Mutating a minibinder against a DUF6985 domain-containing protein

The site on this DUF6985 domain-containing protein from Gammaproteobacteria poses a mixed chemical problem. Glutamates on loops and strands lie beside aromatic rings and arginines, so a partner has to cover nonpolar surface while accommodating charged groups that are otherwise solvated by water. The binder is a helical protein of 70 residues.

Target sequence: MKTINITWKAGEEFHEGTAGLTAWHDFQGYGSVEFLTREDLAIADSMQQWFIDNEKRIYALVCDYVNDNYQELLEDSEFLDVFDEDSESYETGVGEVSEADMQAGDIFKLMQLSGFILHHPDKNAVGMIFECAWDEEHGFGIVIQGDSIILQDGAQVAYRSLKS

Starting binder sequence: MSPRERRRRELFRVLLWGLWFYAAVNADTADQAVDEFREVVRAKSAEALEVFDDNRDKLRREAEEFFRGQ

All structures and outcomes here are computed predictions, and real binding may differ. The starting binder meets the target mainly through its first and third helices. Each mutant is made from, and compared with, the parent sequence, meaning the best binder so far.

1. The mutation is arginine 13 to isoleucine, in the first helix. The arginine forms a salt bridge with the target's Glu131 and lies against its Glu136 and Glu137. This change is predicted to impair binding severely. No reliable placement of the binder emerges, probably because a short, branched hydrocarbon cannot pair with the surrounding carboxylates.

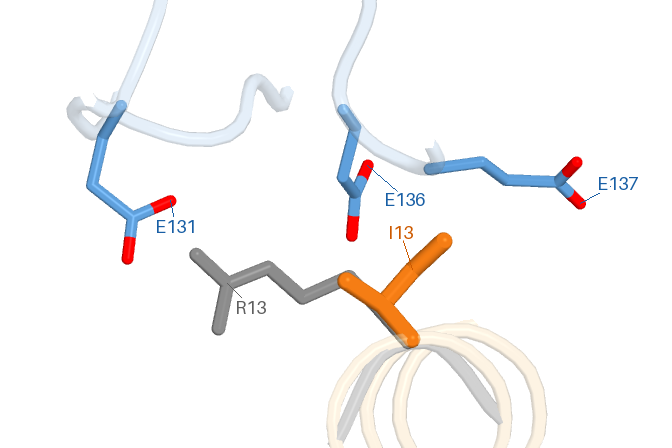
Arginine 13 to isoleucine is overlaid on the parent pose, with the old side chain gray, the new one orange, and target Glu131, Glu136 and Glu137 blue. Dashes in these pictures mark polar contacts in a single prediction; some don't hold up in repeat predictions, and the text doesn't count them.

2. This mutant combines tryptophan 17 to phenylalanine and valine 25 to tyrosine, both in the first helix. The tryptophan touches target Ile129, His138, Gly139 and Ala155 and hydrogen-bonds to the Glu137 backbone, while the valine meets target Glu13 and Phe14. Predicted binding is greatly impaired, and the complex has no dependable arrangement. Loss of the indole's hydrogen bond or crowding by the tyrosine could be responsible.

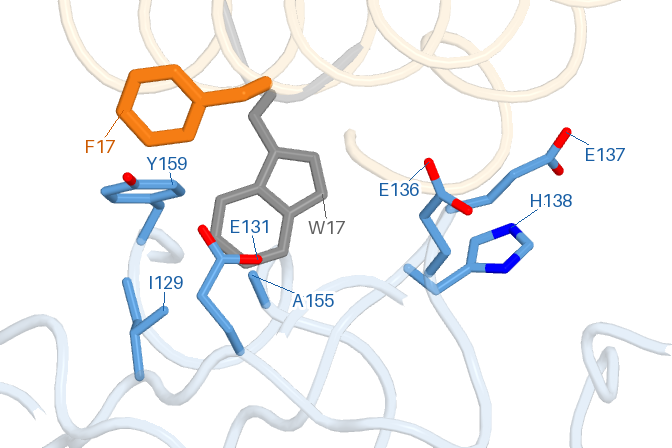
Tryptophan 17 to phenylalanine is overlaid on the parent pose near target Ile129, Glu137, His138 and Ala155.

3. Tryptophan 17 to arginine comes with phenylalanine 21 to glutamate and glutamate 62 to tyrosine. The tryptophan lies against the target's His138 loop, the phenylalanine a turn later touches target Phe14 and Tyr159, and the third-helix glutamate hydrogen-bonds to His138. Together the mutations are predicted to impair binding heavily. The binder's position becomes uncertain. A new carboxylate facing an acidic surface is one plausible cause, though no mutation is isolated.

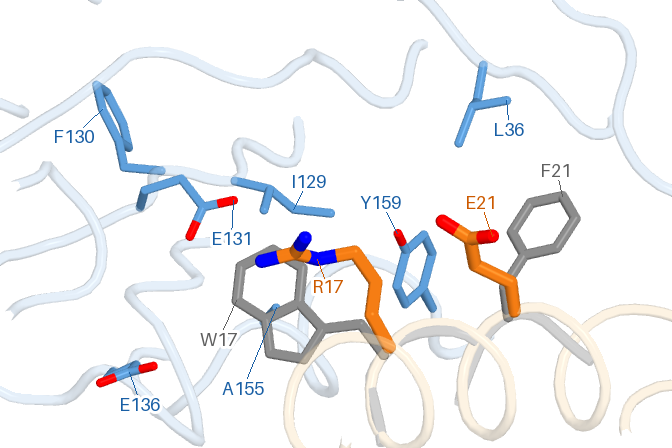
Tryptophan 17 to arginine and phenylalanine 21 to glutamate are overlaid on the parent pose near target Leu36, Glu131 and Tyr159.

4. Alanine 24 to serine changes a first-helix residue that rests on target Tyr159 and hydrogen-bonds through its backbone to target Arg38. A large impairment of binding is predicted, with no trustworthy docked structure. The original contacts do not explain so strong a response to an added hydroxyl.

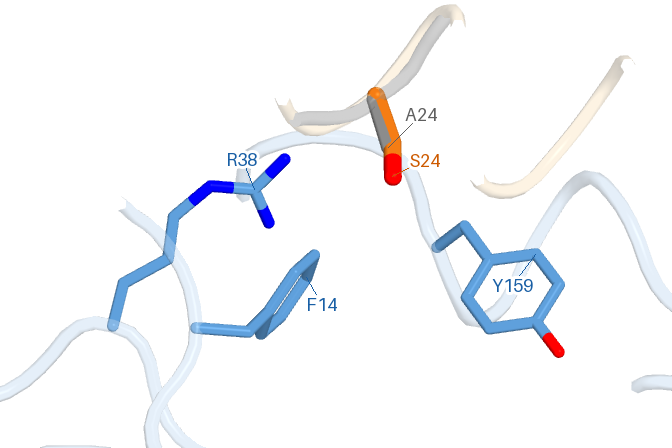
Alanine 24 to serine is overlaid on the parent pose beside target Phe14, Arg38 and Tyr159.

5. Valine 25 to tyrosine is paired with phenylalanine 66 to leucine. The valine touches target Glu13 and Phe14, and the third-helix phenylalanine lies against target Tyr159 and Arg160, its backbone hydrogen-bonded to the latter. The pair is predicted to impair binding sharply and leaves no settled complex. Leucine may cover less surface than the ring, but Tyr25, shared with mutant 2, is also suspect.

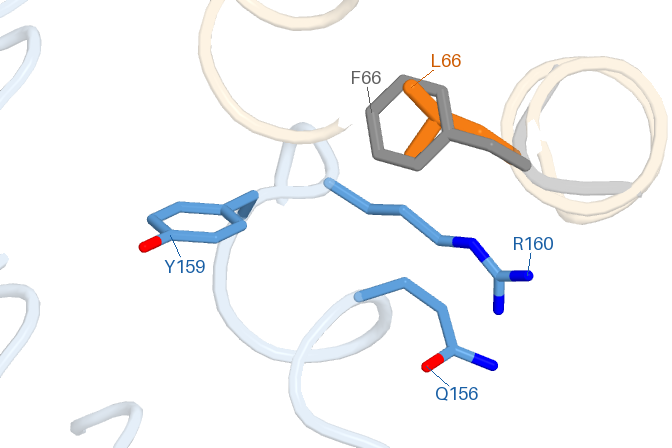
Phenylalanine 66 to leucine is overlaid on the parent pose beside target Gln156, Tyr159 and Arg160.

6. Tryptophan 17 to arginine is paired with lysine 58 to arginine. The tryptophan sits among target Ile129, His138, Gly139 and Ala155, and the third-helix lysine forms a salt bridge with target Glu137. This mutant is predicted to improve binding and becomes the parent sequence. Binder Arg17 forms a salt bridge with target Glu131, hydrogen-bonds to the Glu136 and Glu137 backbones and touches His138, while binder Arg58 keeps the Glu137 bridge. The gain likely comes from position 17, where a guanidinium can satisfy both carboxylate and backbone oxygens, although the mutations are not separated.

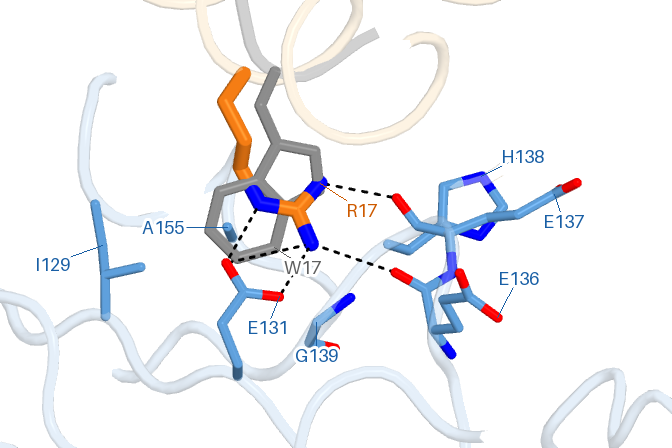
Tryptophan 17 to arginine is shown with target Glu131, Glu136, Glu137 and His138.

7. The mutations are leucine 16 to valine, alanine 24 to valine and glutamate 62 to glutamine. The leucine only grazes target Glu137 and His138, the alanine backbone bonds to target Arg38, and the glutamate bonds to His138. The set is predicted to impair binding greatly. No convincing pose remains. Valine's branching may strain the first helix, or the neutral amide may suit the histidine less well.

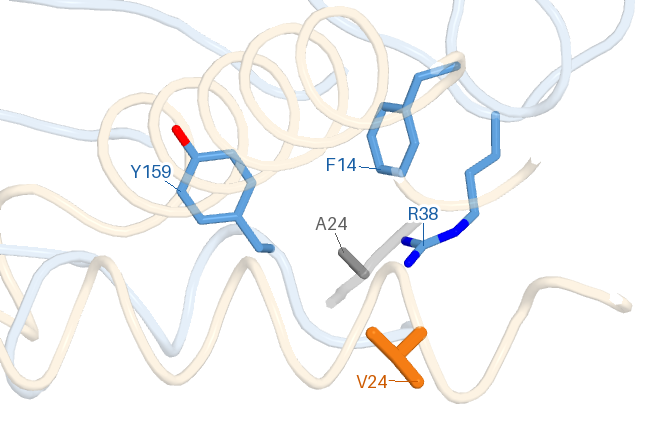
Alanine 24 to valine is overlaid on the parent pose near target Phe14, Arg38 and Tyr159.

8. Glutamate 65 to arginine reverses the charge of a third-helix residue whose backbone hydrogen-bonds to target Arg160. Modelled binding is severely impaired, and the binder cannot be placed with confidence. A backbone contact does not account for this, but repulsion from Arg160 might.

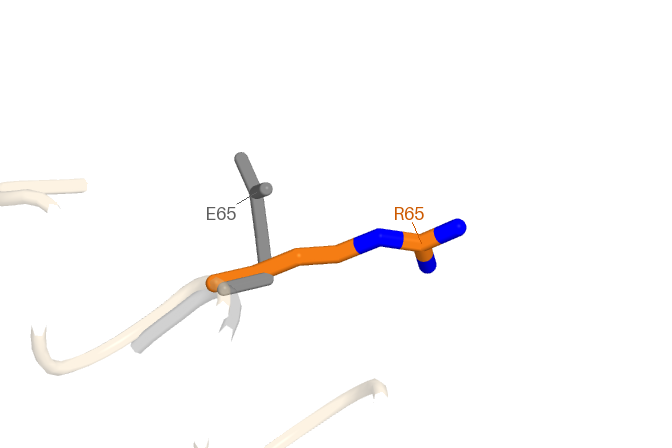
Glutamate 65 to arginine is overlaid on the parent pose, with no target residue close enough to draw.

9. Alanine 24 to serine is now made alongside the inherited Arg17 and Arg58. Here the alanine's contact is its backbone hydrogen bond to target Arg38. The mutation is again predicted to impair binding strongly, without a reliable pose. Serine's weaker preference for helices may matter in this sequence.

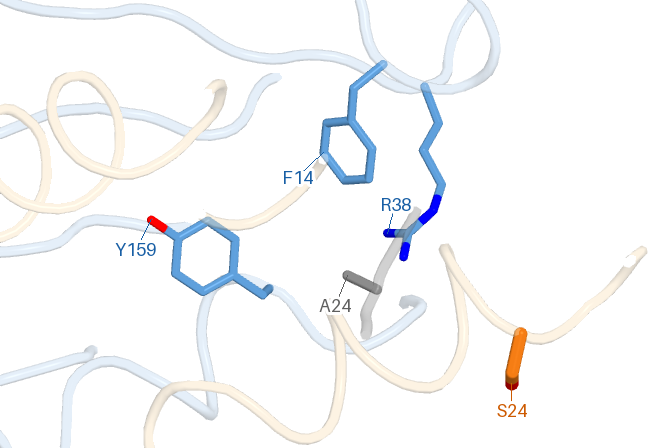
Alanine 24 to serine is overlaid on the parent pose among target Phe14, Arg38 and Tyr159.

10. This mutant combines valine 14 to isoleucine, alanine 24 to serine and phenylalanine 67 to leucine. The alanine backbone bonds to target Arg38, while the first-helix valine and third-helix phenylalanine have no lasting contact with the target. The combination is predicted to improve binding, and all three mutations enter the parent sequence. Binder Ser24 hydrogen-bonds to Arg38, which now also touches binder Phe21 and Val25. Binder Arg17 trades its contacts with target Glu136 and His138 for Tyr159, and binder Glu65 loses its bond to target Arg160. Comparison with mutant 9 shows that Ile14, Leu67 or both make the difference. Neither engages the target, so they may act by adjusting how the helices pack.

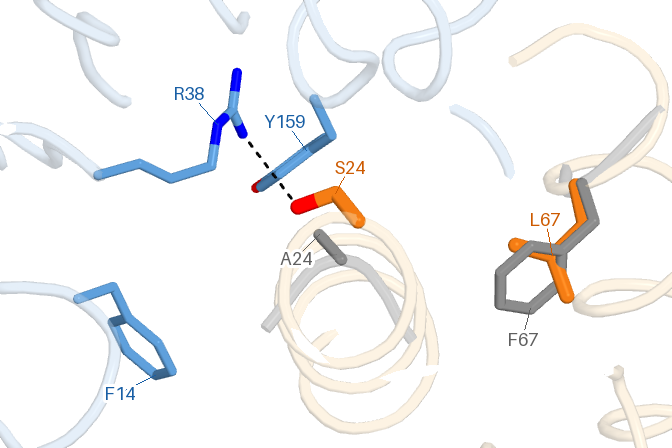
Alanine 24 to serine and phenylalanine 67 to leucine are shown with target Phe14, Arg38 and Tyr159.

11. Arginine 13 to asparagine replaces a side chain that now lies along target Glu136 and forms a salt bridge with it. The substitution is predicted to impair binding drastically, leaving the pose unresolved. Taken with mutant 1, this suggests that the position needs charge and reach, which neither replacement offers.

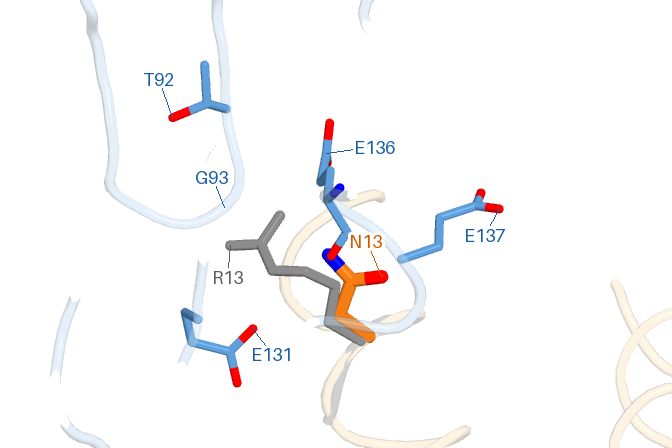
Arginine 13 to asparagine is overlaid on the parent pose near target Glu131, Glu136 and Glu137.

12. Phenylalanine 66 to tyrosine adds a hydroxyl to a ring that touches target Gln156, Tyr159 and Arg160. It is predicted to impair binding by a wide margin. The tyrosine keeps only Gln156, losing even the backbone bond to Arg160, and binder Phe21 and Val25 come away from target Arg38. The hydroxyl probably cannot be accommodated without shifting the ring.

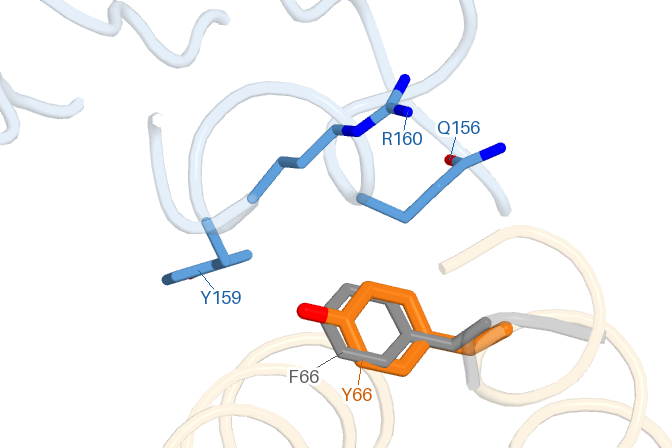
Phenylalanine 66 to tyrosine is shown with target Gln156, Tyr159 and Arg160.

13. The first helix receives arginine 9 to tyrosine, arginine 13 to glutamine and arginine 17 to aspartate. Binder Arg9 and Arg13 pair with target Glu136, and Arg17 with target Glu131. Predicted binding is profoundly impaired, and no credible complex forms. The likely reason is collective, since the acidic patch loses its positive partners and faces a new negative charge.

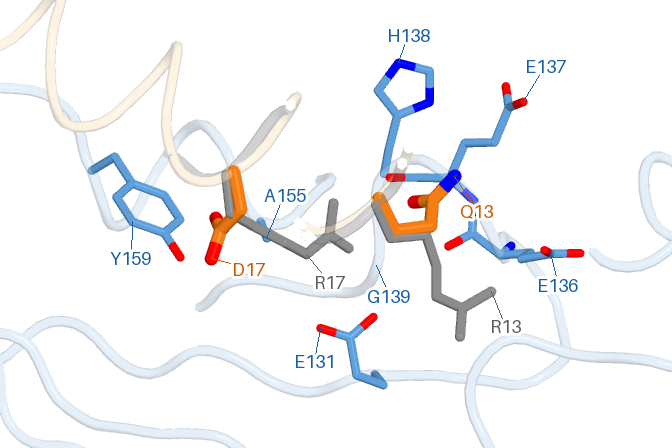
Arginine 17 to aspartate and arginine 13 to glutamine are overlaid on the parent pose near target Glu131, Glu136 and Glu137.

14. Phenylalanine 21 to arginine replaces a ring surrounded by target Phe14, Leu36, Arg38 and Tyr159. The mutation is predicted to improve binding and joins the parent sequence. The arginine still touches Phe14 and Tyr159 and adds salt bridges to target Glu16 and Glu34, while binder Glu65 regains its bond to target Arg160. The long side chain appears to preserve part of the ring's packing while carrying a charge to the strand glutamates.

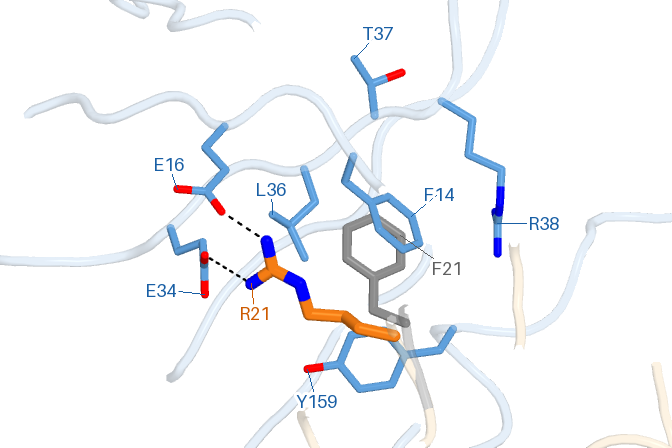
Phenylalanine 21 to arginine is shown with target Phe14, Glu16, Glu34 and Tyr159.

15. Leucine 16 to histidine comes with glutamate 65 to glutamine and glutamine 70 to arginine. The leucine brushes target Glu137 and His138, the glutamate backbone bonds to target Arg160, and the terminal glutamine bonds to the backbone of target Ser161. These mutations are predicted to impair binding greatly. Binder His16 hydrogen-bonds to the Glu137 backbone and rests on His138, but Gln65 loses steady contact, Arg70 scarcely reaches Arg160, and binder Phe66 loses its backbone bond there. Loosening of the binder's C-terminal end may outweigh the new contacts.

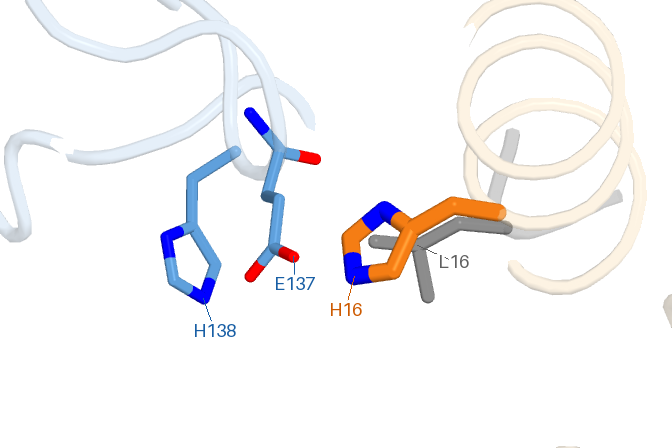
Leucine 16 to histidine is shown with target Glu137 and His138.

16. Arginine 9 to glutamate accompanies serine 24 to tyrosine. The arginine forms a salt bridge with target Glu136, and the serine hydrogen-bonds to target Arg38. A severe impairment of binding is predicted, with no well-defined pose. Repulsion from Glu136 and crowding at position 24 are both reasonable explanations.

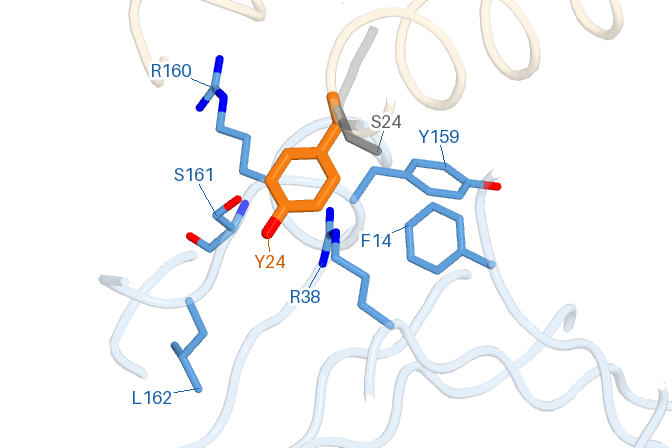
Serine 24 to tyrosine is overlaid on the parent pose near target Phe14, Arg38, Tyr159 and Arg160.

17. The mutations are tyrosine 22 to histidine, aspartate 28 to glutamate and arginine 58 to lysine. The first-helix tyrosine touches target Glu13, the loop aspartate has no persistent target contact, and the arginine pairs with target Glu137. Binding is predicted to be essentially unchanged, so the parent sequence stays. Binder His22 hydrogen-bonds to Glu13, Glu28 remains unengaged, and Lys58 keeps the salt bridge. Either positive residue seems adequate at position 58.

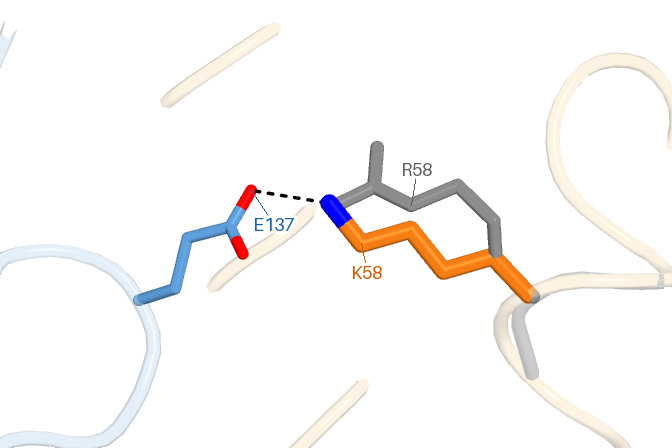
Arginine 58 to lysine is shown with target Glu137.

The best design is mutant 14, which is predicted to bind far better than the starting sequence and has a confidently modelled interface. It carries Ile14, Arg17, Arg21, Ser24, Arg58 and Leu67.

Final binder sequence: MSPRERRRRELFRILLRGLWRYASVNADTADQAVDEFREVVRAKSAEALEVFDDNRDRLRREAEEFLRGQ

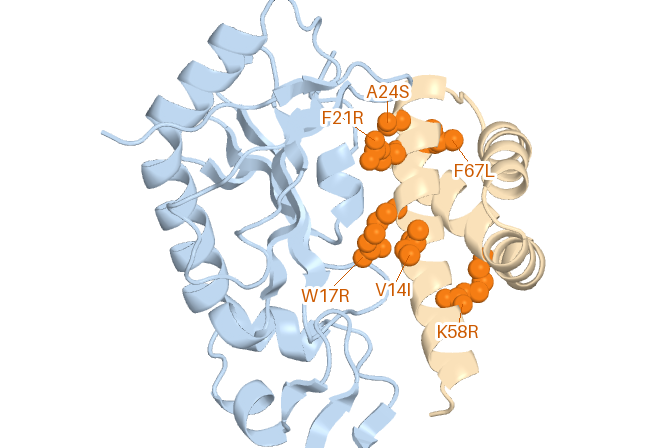
The whole final complex is shown with the target pale blue, the binder pale orange and side chains that differ from the start as orange spheres.

The predictions favor a first helix that offers long, positive side chains to the target's glutamates: Arg9 and Arg13 to Glu136, Arg17 to Glu131, and Arg21 to Glu16 and Glu34. Single mutations support this at positions 13 and 21, while the evidence at 9 and 17 comes from combinations. In the third helix, arginine or lysine at 58 pairs with target Glu137, and Glu62 hydrogen-bonds to target His138.

Around target Gln156 and Tyr159, the favored design packs the aromatic rings of binder Phe66 and Trp20, the latter never varied. Binder position 24 stays small, with serine favored only in the company of Ile14 and Leu67. The predictions argue against removing the first-helix arginines, placing tyrosine at 66, or putting positive charge at 65, beside target Arg160. Less directly, they also disfavor acids facing the target's glutamates and larger side chains at 24 and 25.